Target: Halobacterial output domain-containing protein, from Haloferacales (the sequence may be one domain of it): MTNSKVRDGRVAAQIQRTHVGGYQTSCGTEKPSTAVVLAVAKIIGTDPLALPQLAGTIDPDALDSIITNGDGDAQVTFGYASCDITVTNDKEIRIITNSE
Starting binder, 75 residues: DSIIDDIVKLIKKEIKKKGKYLEGDYYPEKGFIRVIELDKGGKPVLEIRLNLLSFSEKDLEKIKKAIEEFLKKNN

Predicted structure:
Amino acid sequence: MTNSKVRDGRVAAQIQRTHVGGYQTSCGTEKPSTAVVLAVAKIIGTDPLALPQLAGTIDPDALDSIITNGDGDAQVTFGYASCDITVTNDKEIRIITNSE
Amino acid sequence: DSIIDDIVKLIKKEIKKKGKYLEGDYYPEKGFIRVIELDKGGKPVLEIRLNLLSFSEKDLEKIKKAIEEFLKKNN
Repeated sequence: MTNSKVRDGRVAAQIQRTHVGGYQTSCGTEKPSTAVVLAVAKIIGTDPLALPQLAGTIDPDALDSIITNGDGDAQVTFGYASCDITVTNDKEIRIITNSE
Repeated sequence: DSIIDDIVKLIKKEIKKKGKYLEGDYYPEKGFIRVIELDKGGKPVLEIRLNLLSFSEKDLEKIKKAIEEFLKKNN
């Protein structure tokens, strides 16, 4: 049995591949900004610390506010870490890798 | 209503301020708004799509503040 620190209840959502270069996941228990970084790191196969800071691309608090502060329809699309990211109000994250 | 009008005014003000680097469409019958920010090369770097009629007035206040922060962040 491997002892890990994932027992604190913050587990990254499972990532489902929808097509070549396309992925879909949910925020799970994480804020949308955190979920985006963790999902991209997992898809690219790199340490999250090796990714550029999300704040250098988009305001993470603003993203979280638009997605989590209502039950209405909202969608934000932006580029991050060579991926096209779409986050929707139902806490869905779609990721399209743009690498050559 | 008045919060939705404030959000539309905010977006129109930012479009005038940023010129060709910010585009926006508002469809009042559906309450749909789309805002697209472009970099200097004309590449989209941010797209926000909202159905403003799907939010409560309390949530619209928060949405307005978030849009302000988004548009300030990108020059």

Every structure and every binding outcome described here is computed; none has been measured.

## Step 1: G24I

The first replacement puts isoleucine at G24, in the binder's first strand. Glycine has no side chain, and here it makes no steady contact with the target.

The prediction barely moves: G24I ranks level with the starting design, which stays the reference. I24 makes no steady target contact either. The added greasy bulk seems to sit where the target cannot feel it.

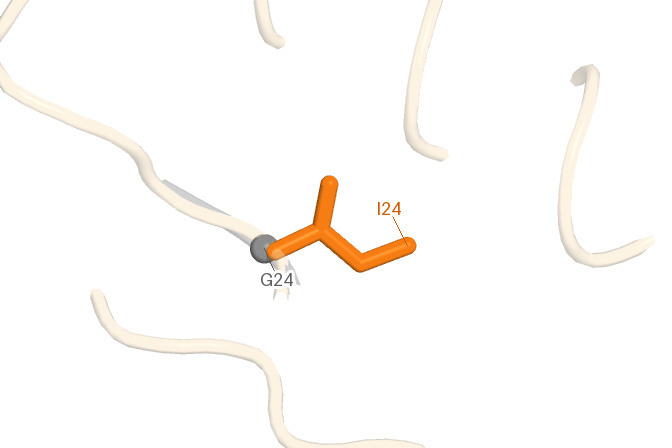
Close-up of G24I, with the old side chain in gray and the new one in orange; the target is blue in these views, but none of its residues is close enough to be drawn. Dashes in these pictures mark polar contacts in a single prediction; the text goes by what most predictions agree on, which may be fewer bonds.

## Step 2: L46R

L46 lies in the binder's third strand, the one that runs beside the target's edge. Its side chain makes only light contact with target residues I58, V76, T77 and F78. The replacement is arginine, which is longer and positively charged.

L46R comes out behind in the prediction, and the reference is unchanged. R46 now rests against the target's F78, but contacts elsewhere disappear: the binder's N51 no longer packs against D73, and its F70 loses A62 and L63. A likely reason is that a charge is poorly matched to a mostly hydrophobic patch.

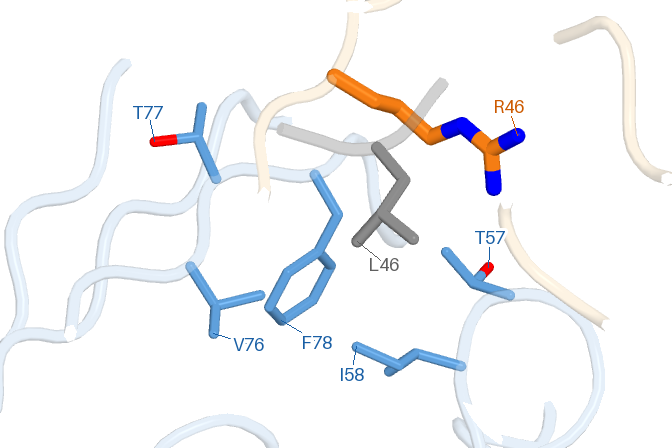
Close-up of L46R with target residues T57, I58, V76, T77 and F78.

## Step 3: F70M

F70 sits in the binder's second helix and reaches into a hydrophobic pocket, touching the target's I58, A62, L63, I66 and V76. Methionine replaces it, trading a rigid aromatic ring for a slimmer, flexible chain that is still hydrophobic.

The calculation favors F70M, and it becomes the reference. M70 keeps I58, A62, L63 and I66 but gives up V76, so a tally of contacts does not explain the gain. Perhaps the flexible chain fits the pocket with less strain.

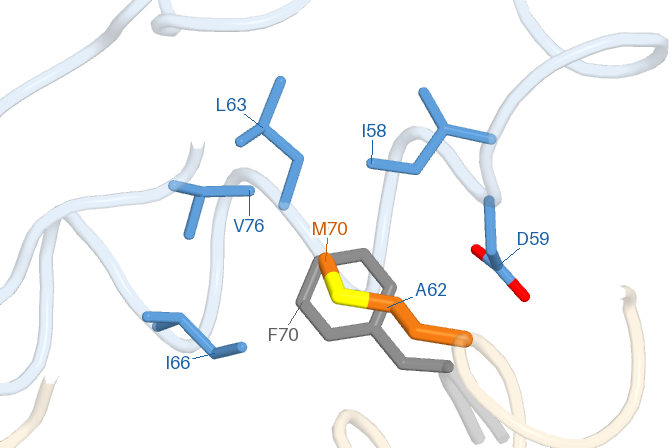
Close-up of F70M with target residues I58, D59, A62, L63, I66 and V76.

## Step 4: I63R

One helix position facing the target is I63, whose side chain packs against the target's I66. Arginine takes its place, exchanging a compact hydrophobic group for a long charged one.

I63R is expected to bind about as well as the reference, which stays put. R63 forms hydrogen bonds to the backbone of the target's I66, T68 and N69, while the binder's D59 stops packing on N69. The new polar contacts probably just offset the lost hydrophobic ones.

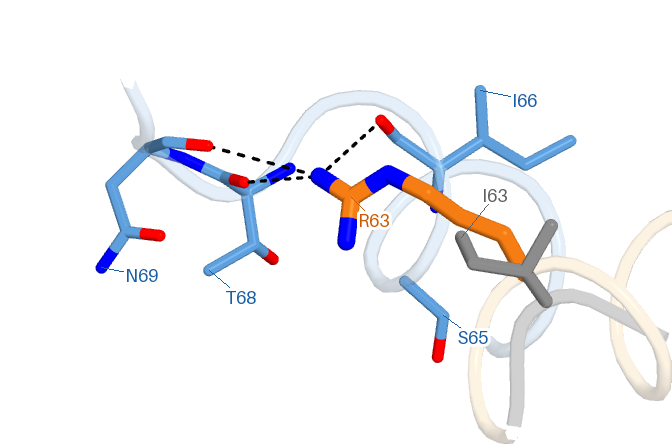
Close-up of I63R with target residues S65, I66, T68 and N69.

## Step 5: L50Y

L50, in the third strand, packs against the target's A74, a small residue. The replacement is tyrosine, which is bulkier and aromatic and carries a polar hydroxyl.

This one is strongly disfavored by the calculation, ranking far below the reference, which is kept. The model no longer settles on a reliable placement for Y50 against the target, so there are no new contacts to interpret. Tyrosine's extra size may be more than this spot can take.

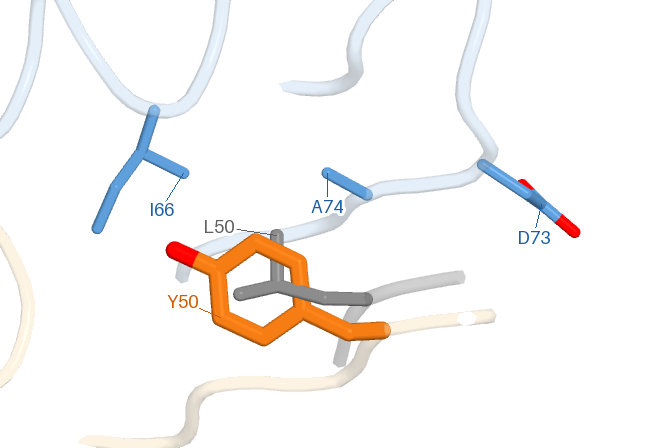
Close-up of L50Y with target residues I66, D73 and A74.

## Step 6: E69K

The binder's E69, on the second helix, lies close to the target's D59. Both are negatively charged, so they should repel each other. Lysine reverses the charge on the binder's side.

E69K ranks higher than the reference and replaces it, joining F70M. K69 packs against the target's D59 and forms a salt bridge with it. Swapping a repulsion for an attraction is the likely source of the predicted gain.

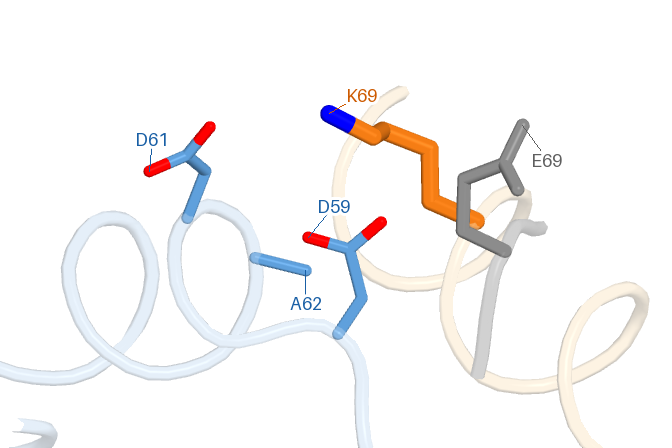
Close-up of E69K with target residues D59, D61 and A62.

## Step 7: V35I

V35 is in the binder's second strand and has no steady contact with the target. Isoleucine adds a single carbon to a side chain of the same hydrophobic character.

The two designs are predicted to be equals, and the reference carries on as before. I35 also makes no steady target contact. So small a change, away from the interface, gives the target little to respond to.

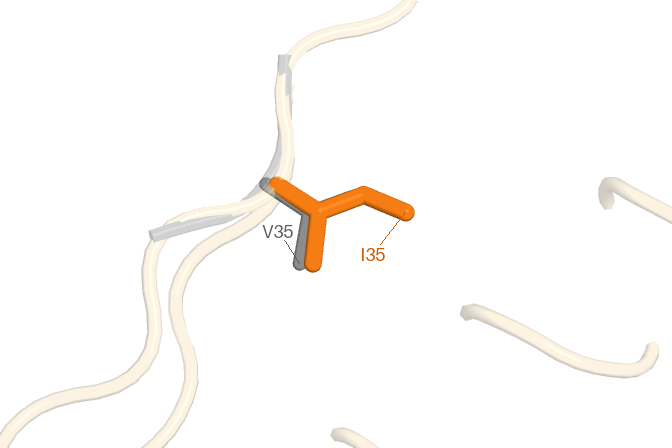
Close-up of V35I, with no target residue close enough to be drawn.

## Step 8: E47P

E47 belongs to the third strand, where its backbone hydrogen-bonds with the backbone of the target's T77. Proline is the replacement, and its ring closes back onto its own backbone nitrogen.

E47P comes out far behind in the prediction, so the reference stands. No dependable placement of P47 at the interface emerges. Proline lacks the backbone N–H that strands use for pairing, which probably undermines the pairing with the target here.

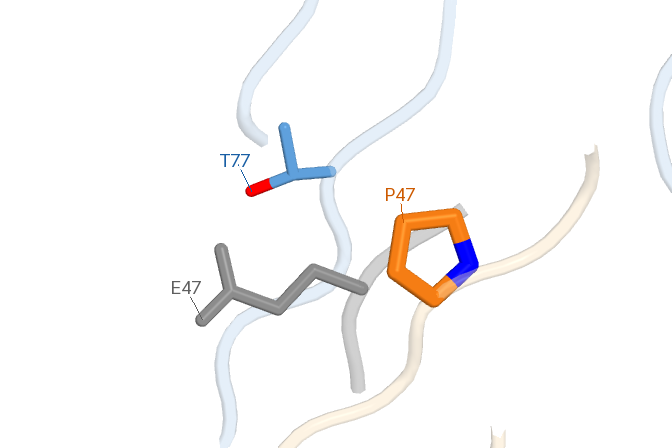
Close-up of E47P with target residue T77.

## Step 9: S54N

S54 occupies the loop after the third strand. It packs on the target's G72, and its side chain hydrogen-bonds to the backbone of D73. Asparagine is also polar, but larger.

S54N is expected to be a weaker binder than the reference, which is retained. N54 only grazes the target's D71, and the bond to D73 is gone. Nearby, the binder's R49 no longer packs on Q75, and N51 loses its backbone hydrogen bond with D73. Polarity alone, it seems, does not replace a small side chain here.

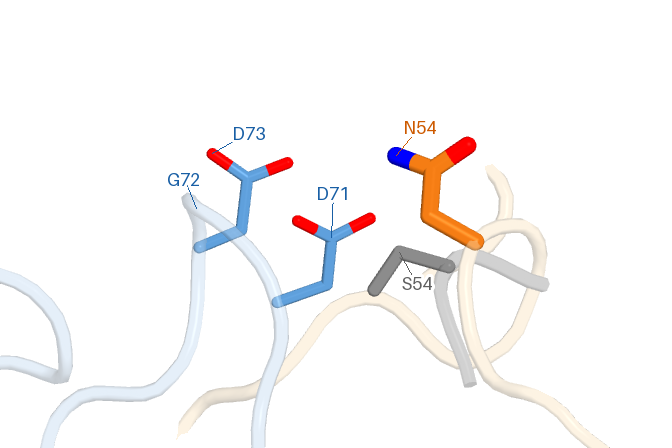
Close-up of S54N with target residues D71, G72 and D73.

## Step 10: R49L

R49, another third-strand residue, touches the target's Q75 in two ways: through a backbone-to-backbone hydrogen bond and through side-chain packing. Leucine removes the positive charge and shortens the side chain.

R49L neither gains nor loses noticeable ground in the calculation, and the reference is unchanged. L49 keeps both the backbone bond and the packing on Q75. Arginine's charge therefore appears to add little at this position.

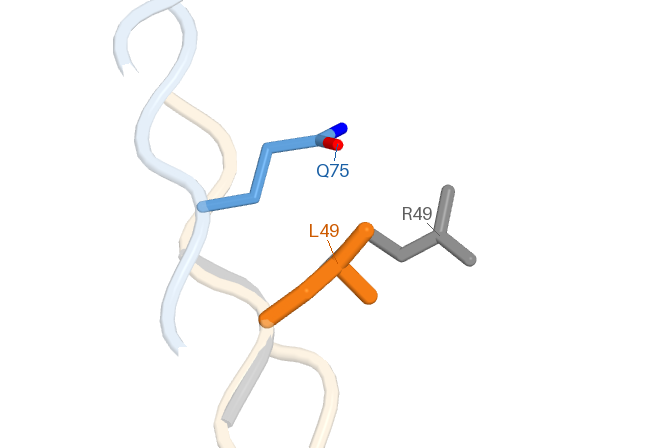
Close-up of R49L with target residue Q75.

## Step 11: S54F

The loop position S54 comes up again, still packed on the target's G72 and hydrogen-bonded to the backbone of D73. This time the replacement is phenylalanine, large, aromatic and unable to form a side-chain hydrogen bond.

S54F ranks lower, leaving the reference in place. F54 packs on the target's D71, but the contacts of serine with G72 and D73 are lost. Asparagine at this position also lost the bond to D73, so that bond is a plausible common factor.

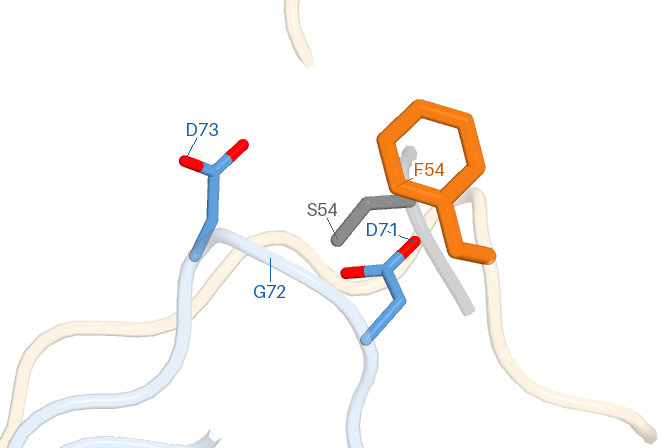
Close-up of S54F with target residues D71, G72 and D73.

## Step 12: L46Y

L46 returns too, with its light contacts to the target's I58, V76, T77 and F78. Tyrosine brings size and an aromatic ring, but no charge.

The calculation sees no real difference, and the reference remains. Y46 packs on the target's I58, while the binder's M70 loses its contact with I66. Arginine here ranked lower, so this strand position seems to accept an uncharged aromatic group better than a positive charge.

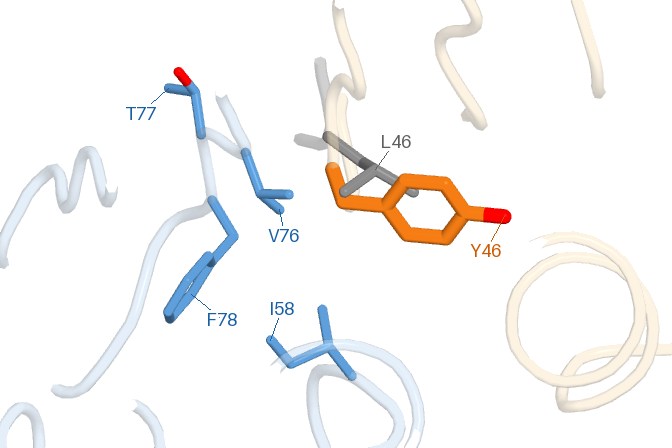
Close-up of L46Y with target residues I58, V76, T77 and F78.

## Step 13: G24I

The replacement from step 1 is tried again, now on a reference that carries F70M and E69K. G24 still has no steady contact with the target.

Once more, G24I is level with the reference, which does not change. I24 finds no steady target contact in this background either, consistent with a position the target hardly senses.

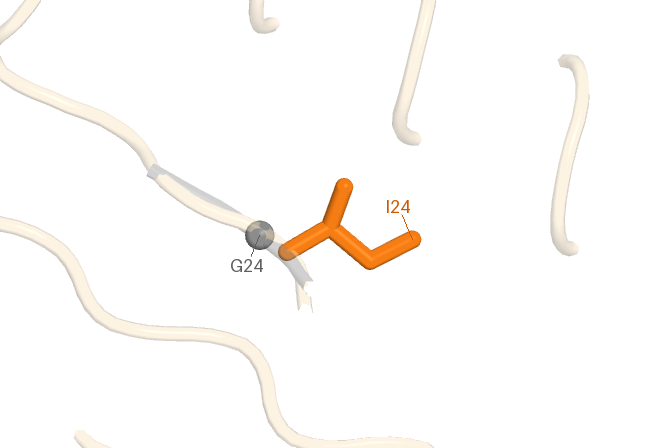
Close-up of G24I on the newer reference, with no target residue close enough to be drawn.

## Step 14: A66N

The binder's A66, on the second helix, packs against the target's A62 and I66. Asparagine is somewhat larger and brings a polar group to this mostly hydrophobic contact.

A66N is predicted to bind about as well as the reference, which is kept. N66 holds both packing contacts and adds a hydrogen bond to the target's S65. The backbone of the binder's D59 also gains a hydrogen bond to N69. Yet these extra bonds bring no predicted benefit, perhaps because burying a polar group has its own cost.

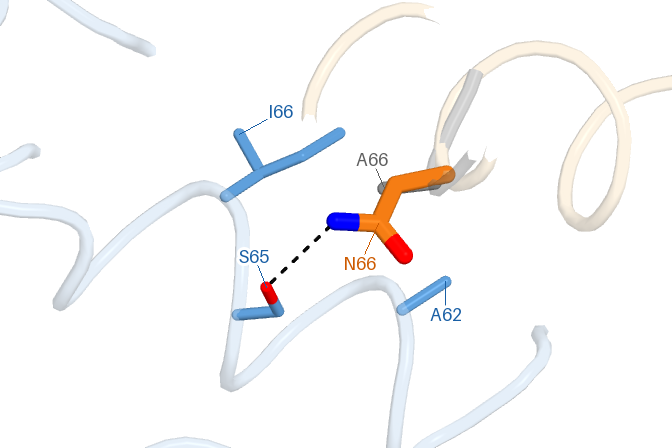
Close-up of A66N with target residues A62, S65 and I66.

## Step 15: I63L

I63 still packs on the target's I66. Leucine has the same atoms in a different branching pattern, so size and hydrophobicity hardly change.

I63L comes out ahead and becomes the reference, alongside F70M and E69K. L63 keeps the packing on I66, and the backbone of the binder's D59 gains a hydrogen bond to the target's N69. That same bond appeared with A66N without any improvement, so it cannot be assumed to explain the result. A better fit of leucine's shape is possible, but unproven.

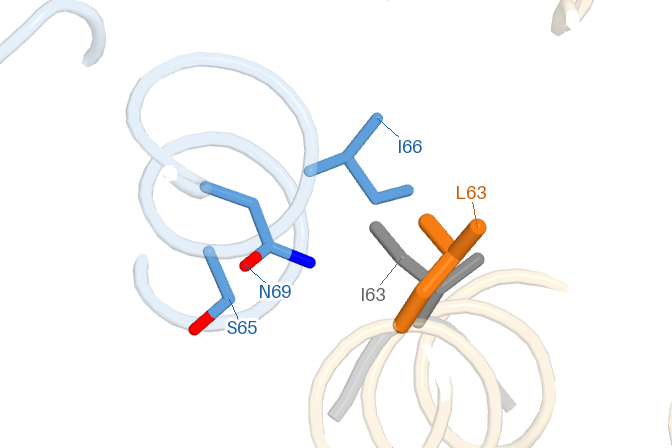
Close-up of I63L with target residues S65, I66 and N69.

## Step 16: V45I

V45, in the third strand, makes only faint contact with the target's T77, F78 and G79. Isoleucine extends it by one carbon.

V45I and the reference are tied in the prediction, so nothing is carried forward. I45 has the same faint contacts as valine had. The extra carbon apparently finds nothing new to hold.

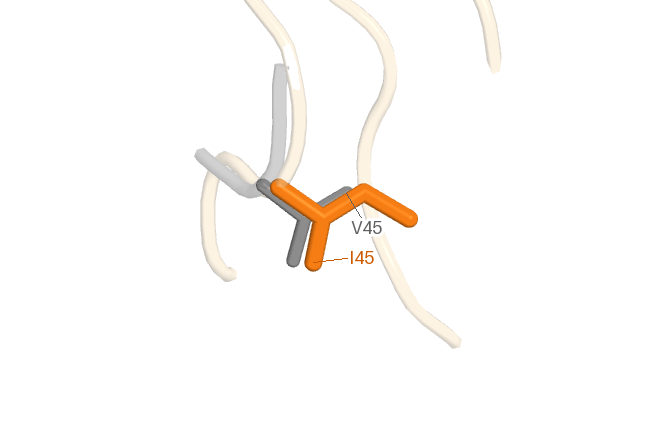
Close-up of V45I, with no target residue close enough to be drawn.

## Step 17: I33L

I33 sits in the binder's second strand, without steady contact with the target. Leucine replaces it, again changing the branching rather than the size.

I33L is favored by the calculation and becomes the reference. L33 has no steady target contact either, so the interface does not explain the gain. An indirect effect through the binder's own packing is conceivable, but the contacts cannot show it.

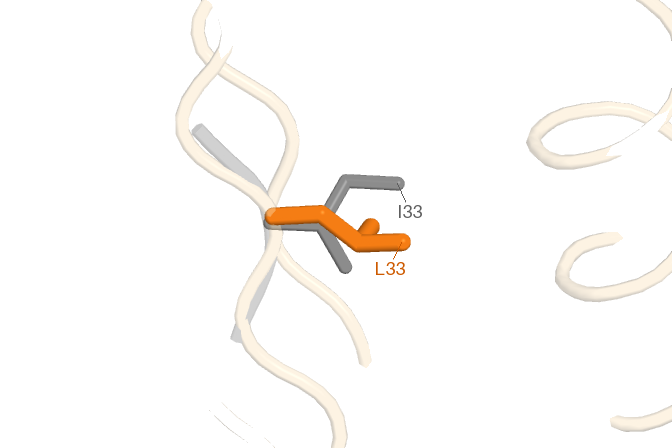
Close-up of I33L, with no target residue close enough to be drawn.

## The final design

The overall best design carries F70M, E69K, I63L and I33L, and is predicted to be a far stronger binder than the starting one.

Final binder: DSIIDDIVKLIKKEIKKKGKYLEGDYYPEKGFLRVIELDKGGKPVLEIRLNLLSFSEKDLEKLKKAIEKMLKKNN

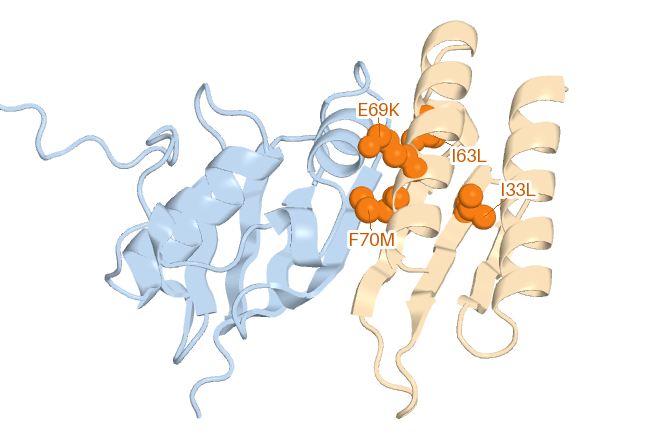
The whole final complex, with the target in pale blue, the binder in pale orange and the side chains that differ from the start as orange spheres.

## What this target wants from a binder

The predictions favor a binder that pairs a strand with the target's edge and lays a helix over its hydrophobic patch. In the strand, the backbones of E47, R49 and N51 bond with the target's T77, Q75 and D73. Proline at 47 is best avoided, while 49 accepts arginine or leucine. Position 50, against the target's A74, favors leucine over tyrosine. Position 46 tolerates leucine or tyrosine, but not arginine.

In the loop, position 54 favors small serine, which reaches the backbone of the target's D73; asparagine and phenylalanine both rank lower. The neighboring F55 packs on the target's N69, G72 and D73, but no replacement tests it.

On the helix, position 70 wants a hydrophobic side chain, with methionine preferred to phenylalanine. Position 63 favors leucine, with isoleucine and arginine about equal behind it. Position 66 takes alanine or asparagine. Position 69 wants a positive charge facing the target's D59, and a negative one there is best avoided. The gain from leucine at 33, away from the interface, remains unexplained and is a weaker basis for a general rule.